A tyrosine on a strand of the target, flanked by helices carrying both nonpolar and acidic side chains, marked the site examined here. The target was a type II toxin-antitoxin system RelE/ParE family toxin from Collinsella, and the binder was a nanobody.

Target sequence: MRSVVYADNFADNVAAIYSHRVLSLLDRRLAAIESHPFIGNPNVRPSLTERFGPTLRTFPVPPYTIVYRYDDERDRLEFLSLPYDHSVW

Starting nanobody: QGQLVESGGGLVQPGGSLRLSCADAGSKYRSVGMAWYRQAPGKERELVARIDDDGSTNYADFVKGRFTISRDNAKSTLYLQMNSLKPEDTAMYYCARIYRLETGELAYWGQGTRVTVSA

Computed backbone of the complex, before any changes:
């Protein structure tokens, strides 16, 4: 059974989204990642790896990007951050 | 940013009372309820009380009738009335909004308010 955790920083980002359309798109993308954890882009910026550690993936939900990690050994998805596209790039 | 702002914490003697408040300015889309959590030094954050959007409430076993969660929708404010406080209630208390996503429940936390119970 695949477990899902949301980091505090990710939850902060979600709570700041008031667009129902963007939240609905996010929900669908999260569900897609839960079903297929490897669909995100593994080529991430070094600044993200410095902040969150190795083995990250990203997936866009414009104007945001999901930053997550899949721990294959524990079958655990960690949703780590949801930065606004250009805010920290 | 500070969509949930807690207040009302402080220093109180054992047996005393405090009322915590949480000003709630957050989005209600996909929200299913609100809660109070606490974290004592060296411990994990734990649920104290939850109130769902339908008004149903749930309390941790350690509360034992001493705390009451309530909500004033007109003021967009969540409350925790804490009575018969004990030293073991010393912790940071966090207001949380609970969202339901297809991947599970996500809790958004406020900044917290400190409660210290000591003689």
């Amino acid at each position: 059974m695949r477990s899902v955790v949301y980091a505090d920083n990710f939850a902060d980002n979600v709570a700041a989204i008031y667009s129902h359309r963007v939240l609905s798109l996010l929900d669908r993308r999260l569900a897609a990642i839960e079903s297929h954890p490897f669909i995100g882009n593994p080529n991430v910026r070094p600044s993200l790896t410095e902040r969150f550690g190795p083995t990250l993936r990203t997936f866009p939900v414009p104007p945001y990007t999901i930053v997550y990690r899949y721990d294959d050994e524990r079958d655990r998805l960690e949703f780590l951050s949801l930065p606004y596209d250009h805010s920290v790039w | 940013q500070g969509q949930l702002v807690e207040s009302g914490g402080g220093l109180v003697q054992p047996g005393g009372s405090l009322r915590l408040s949480c000003a709630d300015a957050g989005s209600k889309y996909r929200s299913v309820g609100m809660a109070w959590y606490r974290q004592a030094p060296g411990k994990e954050r734990e649920l104290v009380a939850r109130i769902d959007d339908d008004g149903s409430t749930n309390y941790a076993d350690f509360v034992k009738g001493r705390f009451t969660i309530s909500r004033d929708n007109a003021k967009s404010t969540l409350y925790l009335q804490m009575n018969s406080l004990k030293p073991e209630d010393t912790a940071m208390y966090y207001c949380a909004r609970i969202y339901r996503l297809e991947t599970g429940e996500l809790a958004y936390w406020g900044q917290g308010t400190r409660v210290t119970v000591s003689a």

All structures and effects on binding were computed by a predictive model, not measured. Numbering ran sequentially along each chain rather than following an antibody scheme. Initially, the nanobody's CDR3 loop lay against that tyrosine, Y6, while CDR1 met the target between Y18 and D27.

## Mutant 1: E102S

The first swap was E to S at position 102 in CDR3. The glutamate touched target D27 and A31 and hydrogen-bonded to D27 through its backbone, bringing two negative charges close. The mutant was predicted to bind better and became the current lead. Serine kept the backbone bond and added hydrogen bonds to D27, although binder R45 lost its salt bridge to target D8. A small hydrogen-bond donor may have suited D27 better, at least in this background.

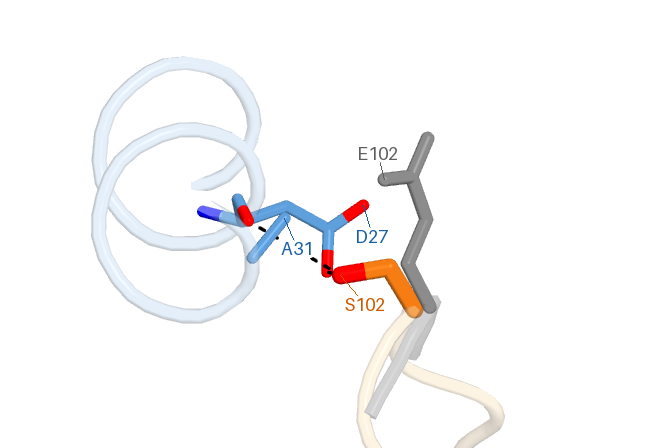
E to S at position 102, with the old side chain gray, the new one orange and target D27 and A31 blue. In every panel, a dashed line is a polar contact in that particular model; a bond that most other predictions lack is treated as absent in the text.

## Mutant 2: Y29N

In CDR1, Y to N at position 29 replaced a tyrosine that rested against target H20 and L23 and hydrogen-bonded to S24. By the model, this mutant was far less likely to bind. It could not be placed reliably, and asparagine was probably too short and polar to substitute for the ring.

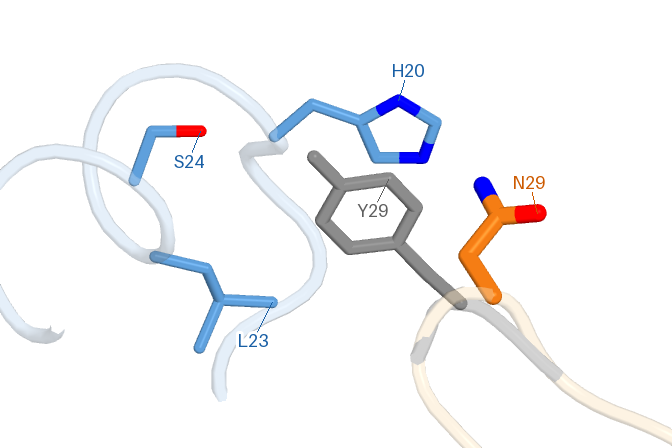
Y to N at position 29, overlaid on the earlier pose beside target H20, L23 and S24.

## Mutant 3: L106Y

The swap of L to Y at position 106 changed a CDR3 leucine nestled among target Y6, F10, A11 and V14. Predicted binding was much weaker, and the swap was dropped. No dependable pose emerged, perhaps because the bulkier ring did not fit this nonpolar patch.

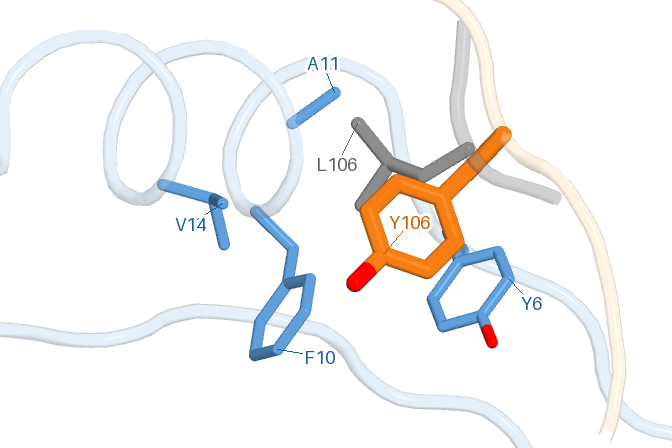
L to Y at position 106, overlaid on the earlier pose with target Y6, F10, A11 and V14.

## Mutant 4: S31V

S to V at position 31 altered a CDR1 residue with no consistent target contact. The model predicted tighter binding, and this mutant, which also carried S102, became the current lead. Valine made no steady contact either, so the contacts did not explain the gain.

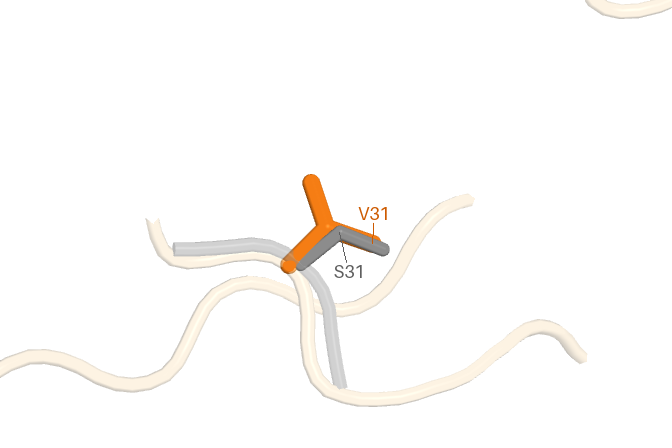
S to V at position 31, with no target residue near enough to draw.

## Mutant 5: L106Y

L to Y at position 106 was repeated with binder V31 present, where the leucine touched target Y6, F10 and A11. This mutant was predicted to bind far worse than the current lead. Its placement was again uncertain, suggesting that the CDR1 swap had not made tyrosine easier to accommodate.

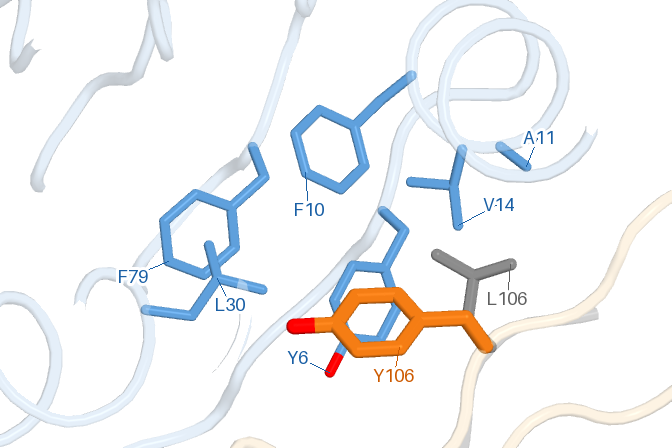
L to Y at position 106, overlaid on the earlier pose among target Y6, F10, A11, V14, L30 and F79.

## Mutant 6: L106I

L to I at position 106 exchanged the same leucine, lying against target Y6, F10 and A11, for its isomer. The model expected weaker binding, so leucine stayed. Isoleucine kept those partners, but binder L101 lost contact with target Y6 while binder Y99 reached target V14. Branching nearer the backbone may have shifted the loop.

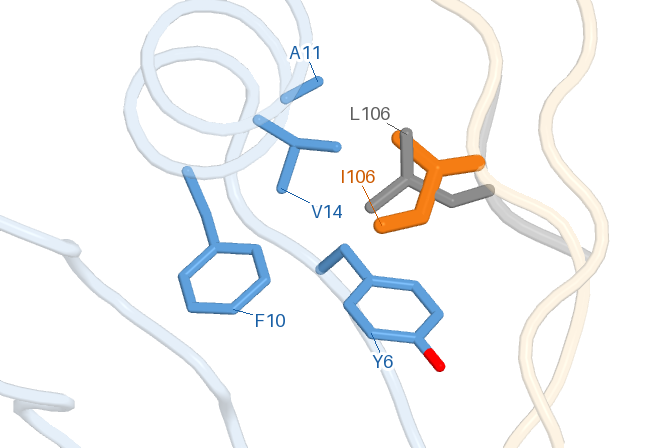
L to I at position 106, with target Y6, F10, A11 and V14.

## Mutant 7: Y99L

Y to L at position 99 replaced a CDR3 tyrosine that only grazed target A15. The mutant was predicted to bind worse and was set aside. Leucine just brushed target V14, binder Q1 gained contact with target A15, and binder Y108 came away from target D12. The tyrosine may have helped position its neighbors.

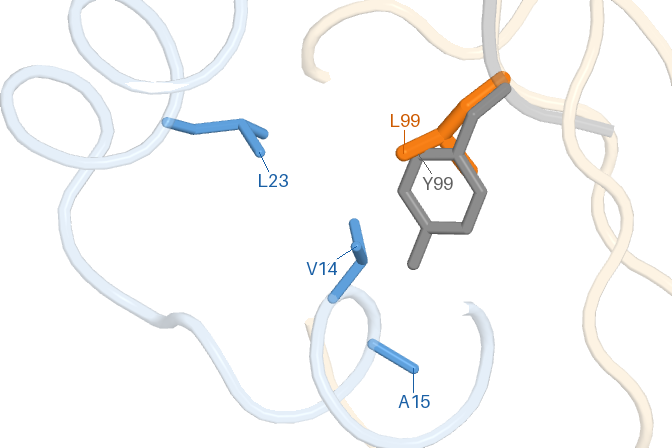
Y to L at position 99, with target V14, A15 and L23.

## Mutant 8: R30M

In CDR1, R to M at position 30 replaced an arginine that hydrogen-bonded to target S24 and lay against D27 in a salt bridge. Predicted binding tightened, and M30 joined V31 and S102 in the current lead. Methionine rested on target L23 and D27, and binder Y99 settled against target V14. Covering nonpolar surface plausibly outweighed the lost polar bonds, for which water competes.

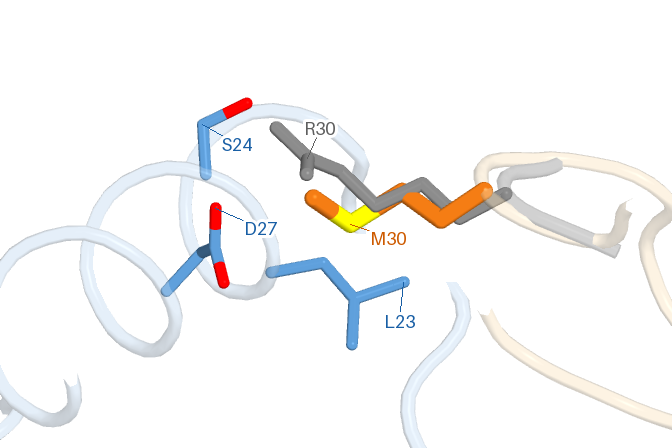
R to M at position 30, with target L23, S24 and D27.

## Mutant 9: L106K

L to K at position 106 put a positive charge where leucine met target Y6, F10 and A11. The model judged binding far less likely, and the current lead stood. The nanobody adopted a different pose, with lysine forming a salt bridge to target D12. Burying a charge in the original patch was probably too costly.

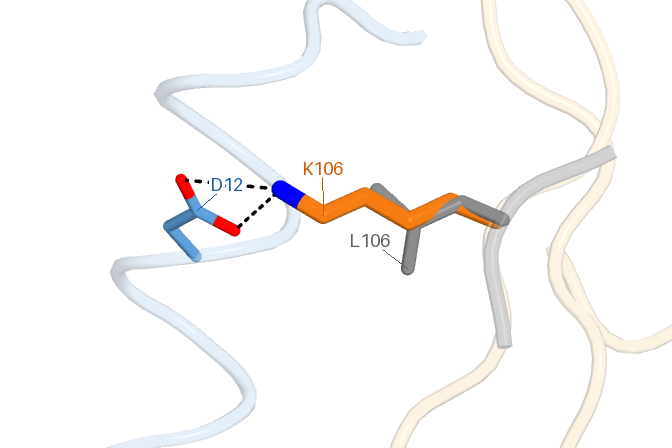
L to K at position 106 beside target D12, with the old binder overlaid on the new pose.

## Mutant 10: Y99F

Y to F at position 99 removed the hydroxyl from a ring that now contacted target V14. The mutant was predicted to bind more weakly and was not kept. Phenylalanine touched target A15 instead, and binder Y29 traded its hydrogen bond to target S24 for simple contact. The hydroxyl may have oriented the ring, although it had made no hydrogen bond to the target.

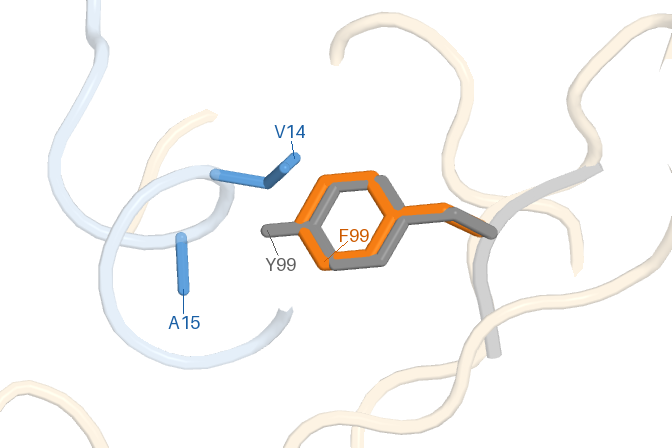
Y to F at position 99, with target V14 and A15.

## Mutant 11: G104A

G to A at position 104 added a methyl group to a CDR3 residue whose backbone hydrogen-bonded to target Y6. Much worse binding was predicted, so glycine remained. Alanine touched Y6 but lost that bond. Binder Y29 and S102 also lost hydrogen bonds, and binder L101 moved from target Y6 to V14. The loop likely needed glycine's small size or backbone freedom.

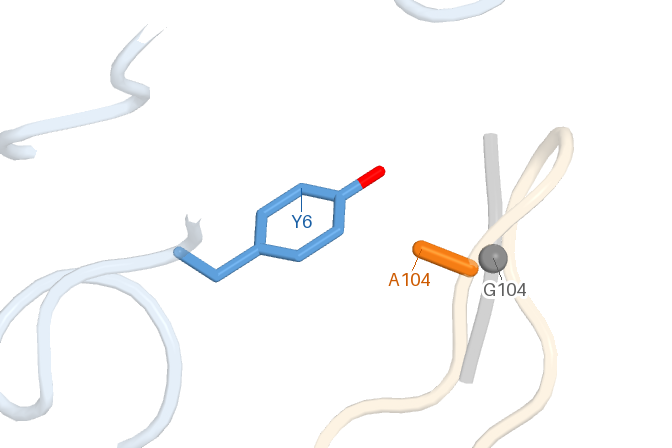
G to A at position 104, with target Y6.

## Mutant 12: L101V

L to V at position 101 shortened a CDR3 side chain that leaned on target Y6. By the model, the mutant was less likely to bind, and leucine was retained. Valine contacted target L30 instead, while binder S27 met target Y18. Valine probably lacked the reach to cover Y6.

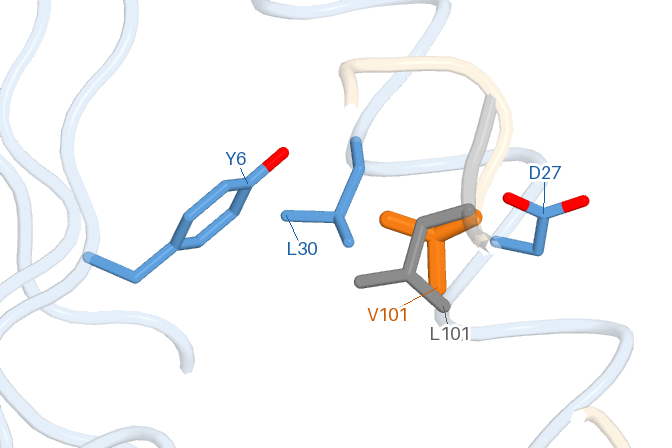
L to V at position 101, with target Y6, D27 and L30.

## Mutant 13: S102R

S to R at position 102 replaced the serine that hydrogen-bonded to target D27 through both backbone and side chain. Predicted binding was essentially unchanged, and the current lead stayed. Arginine kept the backbone bond, lay against target D27 and A31, and formed a salt bridge with D27, while binder M30 also touched target S24. These contacts apparently offered no net advantage over serine's.

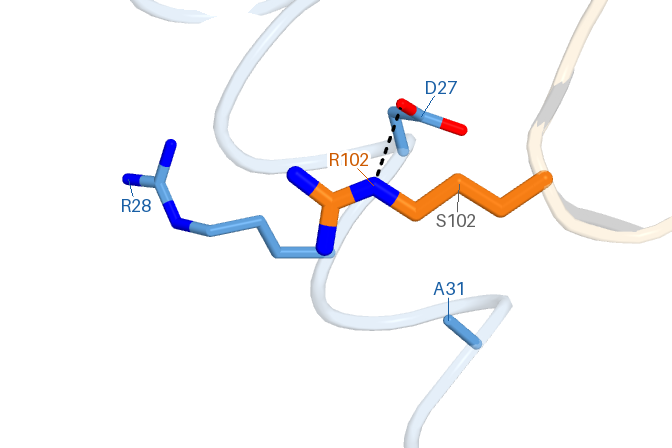
S to R at position 102, with target D27, R28 and A31.

## Mutant 14: Y99W

Y to W at position 99 enlarged the ring resting on target V14. This mutant was predicted to bind far more weakly and was dropped. Tryptophan touched both V14 and A15 on the target, so the contacts did not explain the decline, though its bulk may have strained the loop.

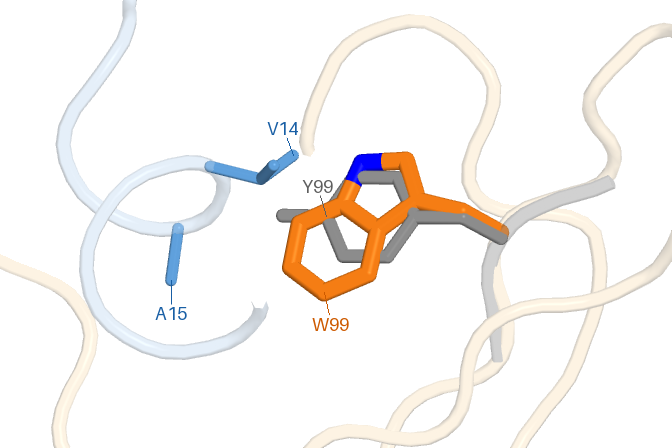
Y to W at position 99, with target V14 and A15.

## Mutant 15: Y99P

Y to P at position 99 exchanged the same tyrosine, next to target V14, for proline. Binding became far less likely by the model, and tyrosine stayed. No reliable pose was found. Proline restricts the backbone and lacks an amide hydrogen, so it may have distorted the base of CDR3.

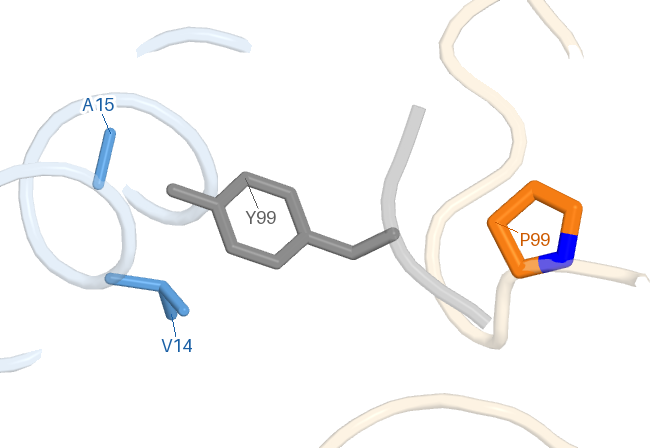
Y to P at position 99, overlaid on the earlier pose with target V14 and A15.

## Mutant 16: S102E

S to E at position 102 restored the starting glutamate in place of the serine hydrogen-bonded to target D27. The mutant was predicted to bind about as well as the current lead, which was retained. Glutamate resumed its original contacts, including the close approach of like charges. Serine's earlier advantage therefore seemed to depend on the background, which had since changed at binder positions 30 and 31.

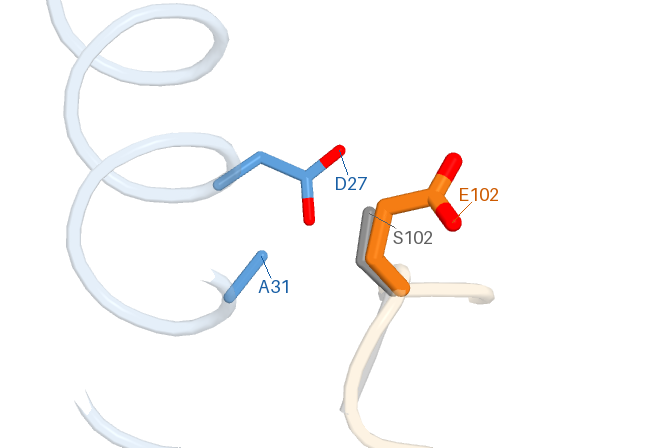
S to E at position 102, with target D27 and A31.

## What the predictions favored

The best design combined R to M at position 30, S to V at position 31 and E to S at position 102. It was predicted to bind far better than the start, with a confidently modelled interface.

Final nanobody: QGQLVESGGGLVQPGGSLRLSCADAGSKYMVVGMAWYRQAPGKERELVARIDDDGSTNYADFVKGRFTISRDNAKSTLYLQMNSLKPEDTAMYYCARIYRLSTGELAYWGQGTRVTVSA

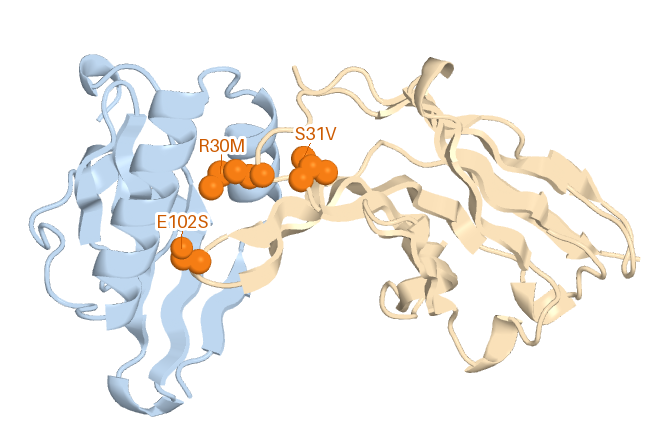
The final complex, with the target pale blue, the binder pale orange and side chains that differ from the start as orange spheres.

The predictions favored a CDR3 fitted closely around target Y6, with leucine at binder position 101, glycine at 104 and leucine at 106, which also covered target F10 and A11. Binder T103 hydrogen-bonded to Y6 and binder Y108 lay on target D12 and A15, but neither was varied. Tyrosine outranked every alternative tried at position 99, whereas position 102 ultimately tolerated serine, arginine or glutamate, each keeping the backbone bond to target D27.

In CDR1, the model preferred tyrosine at 29 and nonpolar methionine at 30, both against target L23, and valine at 31 for reasons the contacts left open. It disfavored shorter side chains at 29 or 101, even a methyl group at 104, and a ring, positive charge or altered branching at 106. Overall, well-fitted nonpolar contacts and backbone hydrogen bonds appeared to matter more for predicted binding than salt bridges to the target's acidic residues.